The target is an Rrf2 family transcriptional regulator from an unclassified Candidatus Omnitrophota bacterium, possibly just one domain of the protein.

Target sequence: MRLINKNIYYAVRSLVYIAQKQDEMTSVAELVSKLKMRRAFLRRILQVLSKRGILKSLKGKGGGFLLNTQPSKLRIIDVIRIFRGKIDIMNCLLEKDVCPHPDECVLMAKMKDIERKLYRTLKTTTIATLLKSRPRRQ

Starting binder, a nanobody of 118 residues: QVQLVQSGGGLVQAGGSLRLSCAASVRTFSDIVFGWYRQAPGKQRELVADILSSGSGGYADSGKGRFTISRDNAKNTVYLQMNRLKPEDTAVYYCHADGLTPFEPDAWGQGTQVTVSS

The predicted pose of the binder on its target:
């Protein structure tokens, strides 16, 4: 089971591109061209994000999508929750019930530390963070 | 909006124990990551312990081995058991809940004073 699946990955990629456009509308066609993904796939992702209030949409000629929140408030953990619901990081790291005595297992203690660090990283990484990490286009 | 109501603080002698409680009024309690922070006079608020939705708890070095965070999803309550308390543990303790969406701010409890006398 992967923590970041294809839906989440391309949702994040779409949000970063839209954030780079600032106040300019972003069309599905622009994202198809930029991300090299099927139109129907990206449209579904954008519709989910819009229904959840992350994007504003405007229909018709010249329409598209805008962010409905600041990039600095939009955490990677939020996007994960939208597409996966409840987050169980340990279930992505280990098979269920692999350790018969988890309270006394040193390896399990280390895995719990890894789980917490991963959660903190996903919580503190925002769309704004990813803007700063990418070279300014073009 | 999530509300967090704390109880259980007070005055205790060094070596003693206290259990802090934090009741949350939310339907999504089991999905929320909770934490305990503390702030001593003149110092920055610091993380003491947090607990993931899985029930996995973690601790800052200052309380590791002495403090235990737990959650009771049936009672919508988070606990901090503090054993072998030291005078340097004296602070106002705050429970904290992570917001589940970018439109929900993190929530903080009202704070509870813990005073450890030598």

All structures and binding effects here come from computation, and none is measured. Residues are numbered sequentially along each chain, without an antibody numbering scheme.

The nanobody starts with all three CDR loops on the target. In CDR1, V33 rests against the target's helical Y119. In CDR2, D50 forms salt bridges with target R116 and R120, L52 lies against target E115 and Y119, S54 and S56 hydrogen-bond to E115, and S53 hydrogen-bonds to the backbone of target I87.

In CDR3, D98 engages target Y119 and K123, the backbone of G99 hydrogen-bonds to target R75, and L100 leans on target R81. The binder's P102 sits among target I54, K73, L74 and D78, with F103 beside it on target G53, I54 and T69. This design is the first running best.

## Positions 33 and 52

The first variant combines V33->P in CDR1 with L52->V in CDR2. Both original residues rest on target Y119, and L52 also touches target E115. Is this a worse binder than the running best?

Yes, it is predicted to bind worse, and neither replacement is kept. Both new residues still meet target Y119, but V52 touches R116 in place of E115. The binder's S56 gains contact with target K112 and loses its backbone hydrogen bond to R116. The shorter valine may let CDR2 settle less favorably, though the proline could also contribute.

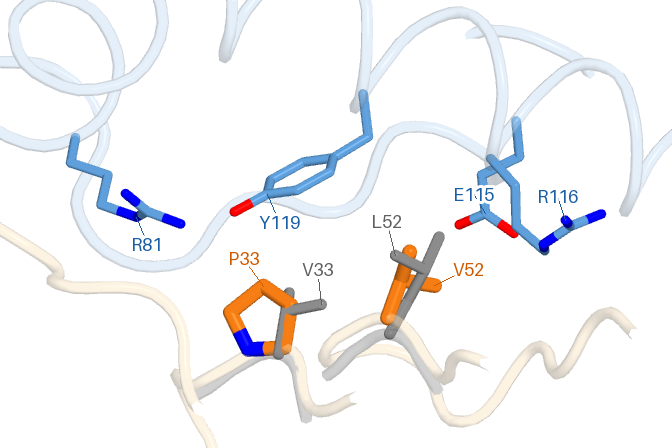
L52->V and V33->P near target R81, E115, R116 and Y119, with old side chains in gray, new ones in orange and target residues in blue. These views use one predicted model apiece and draw its polar contacts as dashes; a bond that most other predictions lack is treated as absent in the text.

## Position 56

S56->N replaces the CDR2 serine that hydrogen-bonds to target E115 and, through its backbone, to R116. Could you check whether this version binds better than the running best?

It is a poorer binder in the prediction, and serine stays. The nanobody takes a different pose, with N56 against target G53 and I54, hydrogen-bonding to the G53 backbone and to T69. Since the whole binder has moved, the result says little about how asparagine would suit the original site.

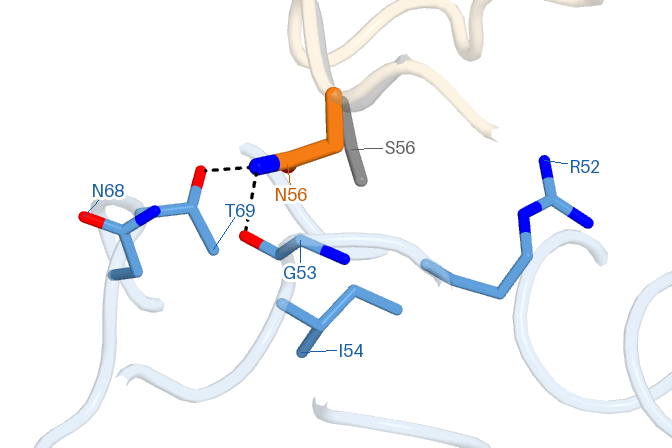
S56->N near target R52, G53, I54, N68 and T69, with the old binder laid onto the new pose.

## Position 98

D98->E lengthens an acidic side chain in CDR3. The aspartate hydrogen-bonds to target Y119 and forms a salt bridge with K123. Does the replacement strengthen or weaken the complex?

It strengthens the modelled complex, and E98 joins the running best. Glutamate keeps both interactions and also lies against target Y119. Its extra methylene probably supplies some packing while leaving the charge within reach of the lysine.

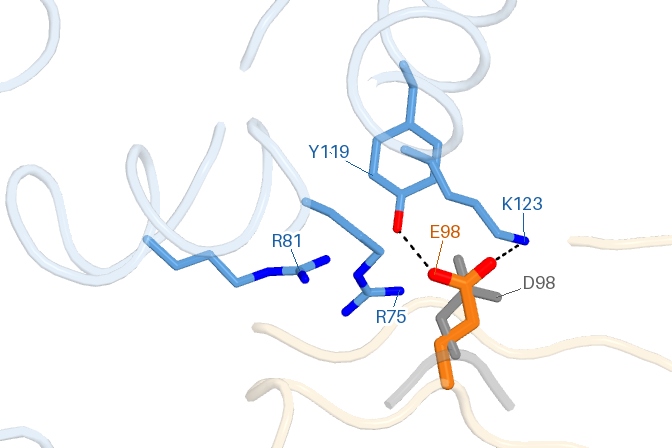
D98->E with target R75, R81, Y119 and K123.

## Positions 56 and 58

S56->F and G58->F put aromatic rings in CDR2. S56 hydrogen-bonds to target E115 and R116, while G58 only grazes R116. How does the pair affect affinity?

Predicted affinity falls sharply, and the pair is dropped. No reliable pose emerges, so there are no new contacts to read. Two bulky rings may crowd this charged helix face, and phenylalanine cannot replace the serine's hydroxyl, but their effects cannot be separated.

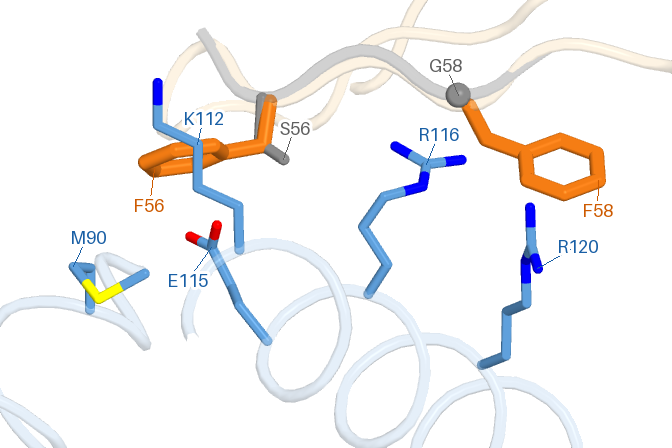
S56->F and G58->F laid onto the earlier design's pose, near target M90, K112, E115, R116 and R120.

## Positions 33 and 56

V33->P and S56->N now come together, in a binder carrying E98. V33 rests on target Y119, and S56 hydrogen-bonds to target E115 and R116. Does this variant bind worse than the running best?

No, it is predicted to bind better, and both replacements are carried forward. P33 stays on target Y119. N56 preserves the serine's hydrogen bonds, adds one to the backbone of target K112, and nestles against K112 and R116. The longer amide seems well suited to this helix when the pose holds. Still, each replacement has already appeared in a poorer variant, so context evidently matters and neither earns the credit alone.

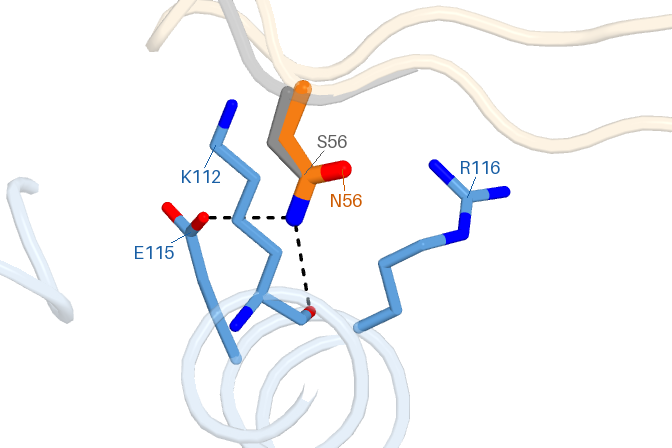
S56->N beside target K112, E115 and R116.

## Positions 53 and 99

S53->R in CDR2 accompanies G99->R in CDR3. In the running best, S53 only brushes target I87, and G99 makes a backbone hydrogen bond to target R75. Would you expect this version to be the better binder?

Yes, it is computed to be better, and it becomes the running best. R99 keeps the backbone bond, lies along target R75, hydrogen-bonds to the backbone of K73 and forms a salt bridge with D78. R53 lies against target K86 and hydrogen-bonds to the I87 backbone. Elsewhere, binder E98 loses packing against target K123, and F103 against T69. Each arginine sits near a positive charge, but the new contacts appear to outweigh the costs. This variant alone cannot say which arginine matters.

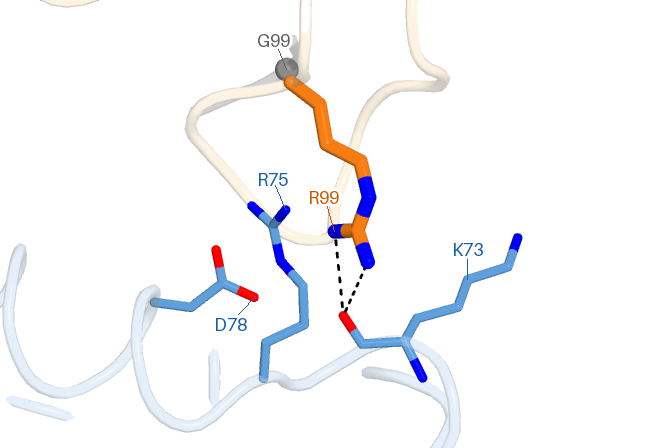
G99->R with target K73, R75 and D78.

## Positions 31 and 99

D31->Y replaces a CDR1 aspartate that forms a salt bridge with target K86. R99->L replaces the arginine that engages target K73, R75 and D78. Is the complex strengthened or weakened?

It is greatly weakened in the model, so D31 and R99 stay. Y31 rests on target G85 and K86, while L99 offers only a backbone hydrogen bond to target R81. The binder's E98 loses a salt bridge with target R75, and P102 slips off I54 and L74. Gains elsewhere, including a salt bridge from binder R53 to target D88, do not compensate. Losing the arginine's polar network is a plausible cause, though the tyrosine may share the blame.

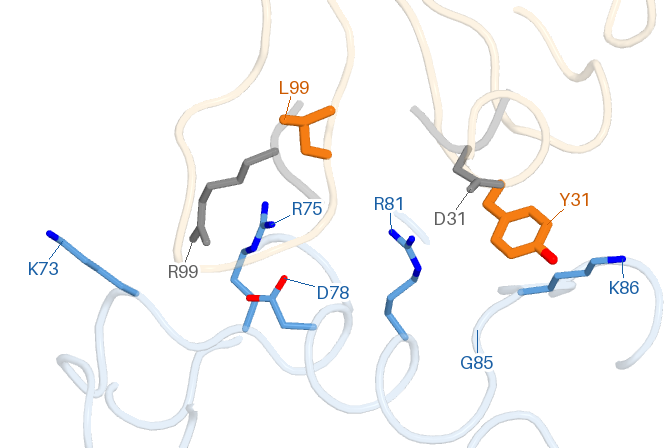
R99->L and D31->Y among target K73, R75, D78, R81, G85 and K86.

## Position 53

R53->S restores the original CDR2 serine, removing the arginine that touches target K86 and bonds to the I87 backbone. What happens to affinity?

There is no discernible effect on predicted affinity, and the running best keeps R53. Serine makes only glancing contact with target I87. The arginine's contacts may be offset by repulsion from target K86. Because this variant retains R99, it points to G99->R as the main source of the earlier gain.

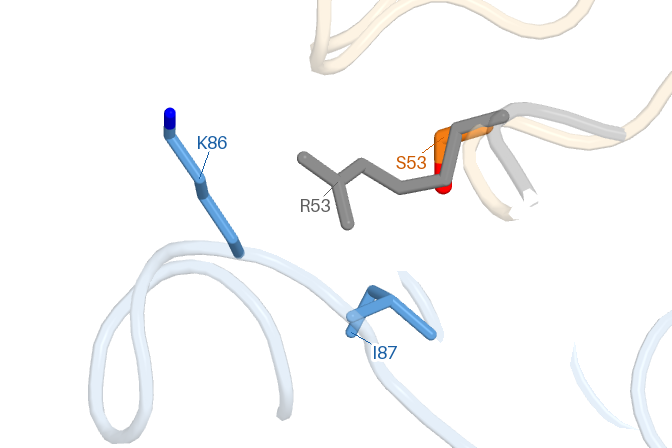
R53->S beside target K86 and I87.

## Position 31

D31->Q puts a neutral amide in place of the binder's salt bridge partner for target K86. Is the binder worse for it?

No, it is predicted to bind about the same, and D31 stays. Q31 just skims target R81 and G85. The lost salt bridge seems to contribute little, as is common for charge pairs exposed to water.

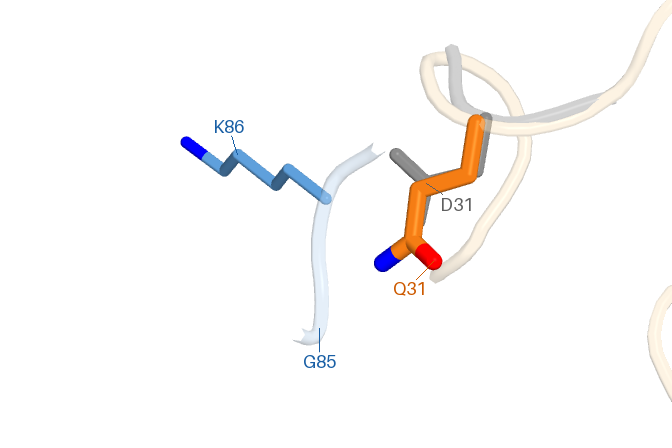
D31->Q near target G85 and K86.

## Position 57

G57->R adds a long, positive side chain to CDR2, where glycine hardly meets target R116. Does this version outperform the running best?

No, the two are on par in the prediction, and glycine stays. R57 is likewise only at the fringe of target R116, and binder D31 loses its packing against target K86. The arginine probably finds room without finding a useful partner.

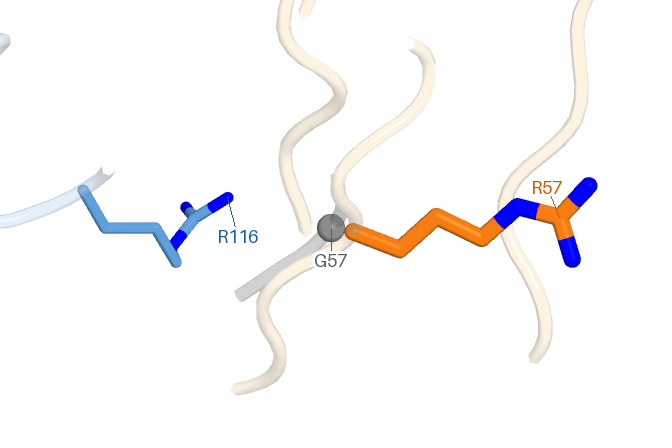
G57->R near target R116.

## Positions 99 and 103

R99->P and F103->Y both alter CDR3. R99 engages target K73, R75 and D78, and F103 rests on the target loop at G53 and I54. Do they strengthen or weaken the complex?

They are predicted to weaken it severely, with no dependable pose, and both are dropped. Proline removes the arginine's charge, lacks a backbone NH and restricts the loop's shape, any of which could hurt. The effect of the tyrosine's added hydroxyl cannot be judged separately.

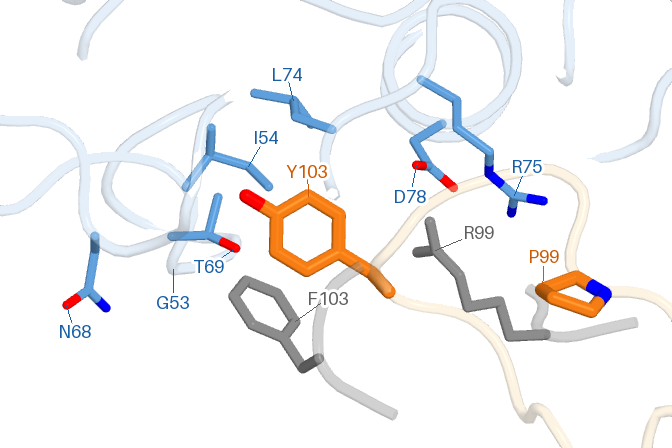
F103->Y and R99->P laid onto the earlier design's pose, near target G53, I54, N68, T69, L74, R75 and D78.

## Position 31 again

D31->E lengthens the CDR1 acid that pairs with target K86. How does affinity respond?

Computed affinity is essentially unchanged, and D31 remains. E31 touches target K86 without forming the salt bridge, while binder R53 gains packing against target I87. Together with the glutamine variant, this suggests that the charge pair is dispensable.

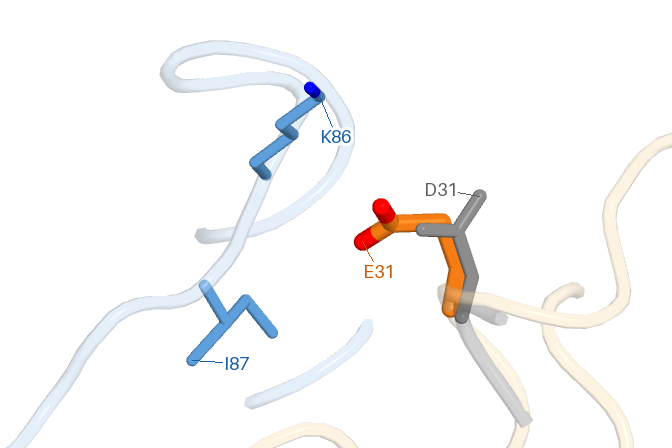
D31->E beside target K86 and I87.

## Positions 50 and 52

D50->Y and L52->H change two CDR2 residues. D50 forms a salt bridge with target R116, and L52 lies across target E115, R116 and Y119. Is the result a worse binder than the running best?

Yes, it is predicted to be far worse, and neither replacement is kept. The model finds no convincing pose. Tyrosine removes a complementary charge and adds bulk, while histidine puts a polar ring where leucine supplied nonpolar packing. Either could disrupt the fit against this helix.

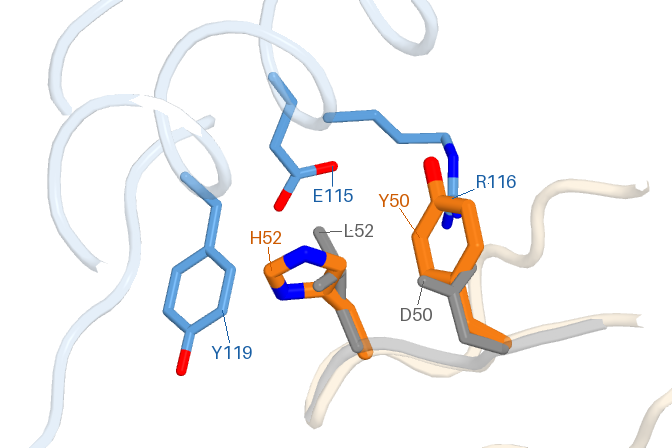
L52->H and D50->Y laid onto the earlier design's pose, near target E115, R116 and Y119.

## Positions 53 and 99 again

R53->S is paired with R99->A. The binder's R53 contacts target K86 and I87, and R99 contacts target K73, R75 and D78. Can you tell whether this version is the better binder?

It is predicted to be poorer, so both arginines remain. S53 scarcely reaches target K86 and I87, and binder E98 regains packing against target K123. A99 keeps the backbone bond to target R75 but loses the arginine's other contacts, including the D78 salt bridge. Since R53->S alone makes little difference, the loss most likely comes from position 99.

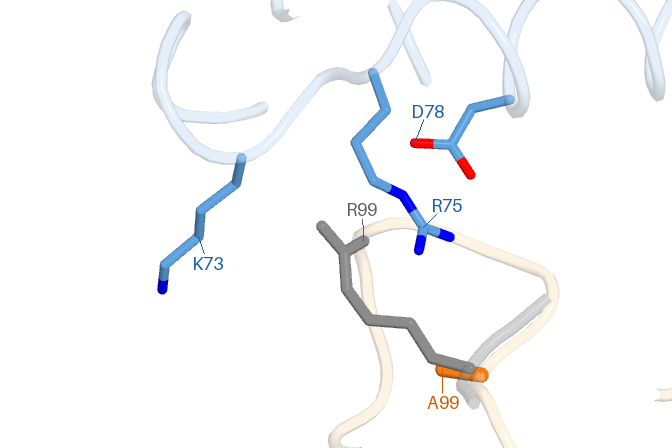
R99->A with target K73, R75 and D78.

## Positions 56 and 58 again

N56->G and G58->D change CDR2 where N56 engages target K112, E115 and R116, and G58 lightly touches R116. Does the complex become stronger or weaker?

The modelled complex becomes much weaker, and the pair is dropped. G56 retains only the backbone bond to target R116. D58 rests on R116 and forms a salt bridge with target R120. Elsewhere, binder L100 gains a backbone bond to target R81, and D31 loses packing against K86. The new bonds probably cannot repay the loss of the asparagine's network, although replacing glycine at 58 may carry its own cost.

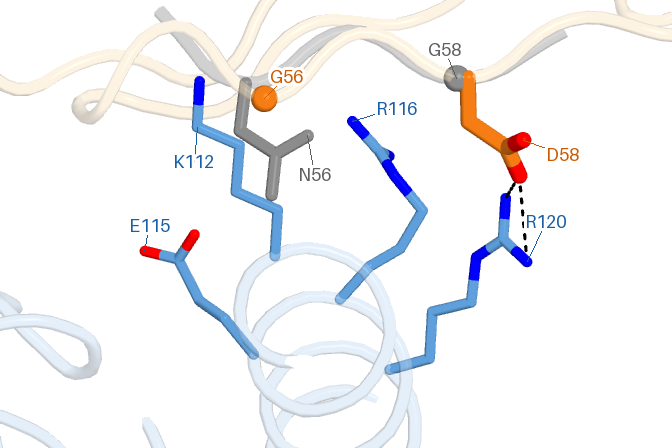
N56->G and G58->D near target K112, E115, R116 and R120.

## The overall best

The best design is the variant that introduces both arginines. It differs from the start by V33->P, S53->R, S56->N, D98->E and G99->R. It is predicted to bind far better than the starting nanobody, with a confidently modelled interface.

Final sequence: QVQLVQSGGGLVQAGGSLRLSCAASVRTFSDIPFGWYRQAPGKQRELVADILRSGNGGYADSGKGRFTISRDNAKNTVYLQMNRLKPEDTAVYYCHAERLTPFEPDAWGQGTQVTVSS

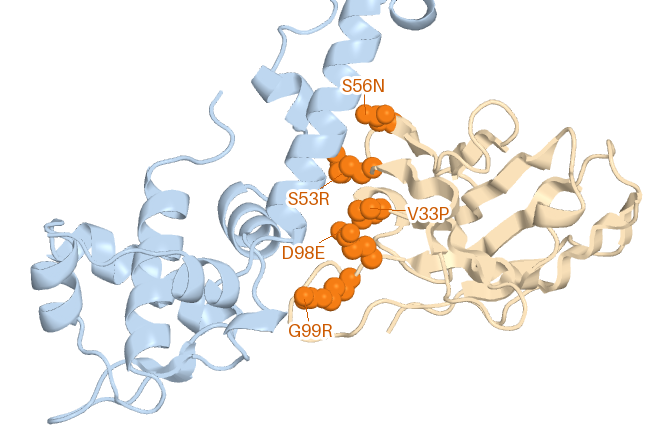
The whole final complex, with the target in pale blue, the binder in pale orange and side chains that differ from the start as orange spheres.

## What this target wants

The predictions favor a binder that holds two regions. Along the target helix from K112 to K123, the clearest preference is for glutamate at binder position 98, long enough to lie against Y119 while pairing with K123. The favored design also has an acid at 50 for target R116, leucine at 52 and proline at 33 against Y119, and hydrogen-bonding side chains at 54 and 56 for E115. Asparagine at 56 helps only in company, with P33 and E98 present.

Around target K73, R75 and D78, the predictions favor arginine at binder position 99, which offers reach, hydrogen bonds and a positive charge for D78. Binder L100, P102 and F103 supply nonpolar packing nearby, though none is tested alone. Positions 31, 53 and 57 tolerate the single replacements tried, with no predicted gain.

The predictions argue against giving up R99. They also disfavor aromatic rings at 56 and 58 together, tyrosine at 50 with histidine at 52, valine at 52 with proline at 33, and trading N56 for a salt bridge from 58. These warnings apply to the pairs, since the individual effects remain unresolved.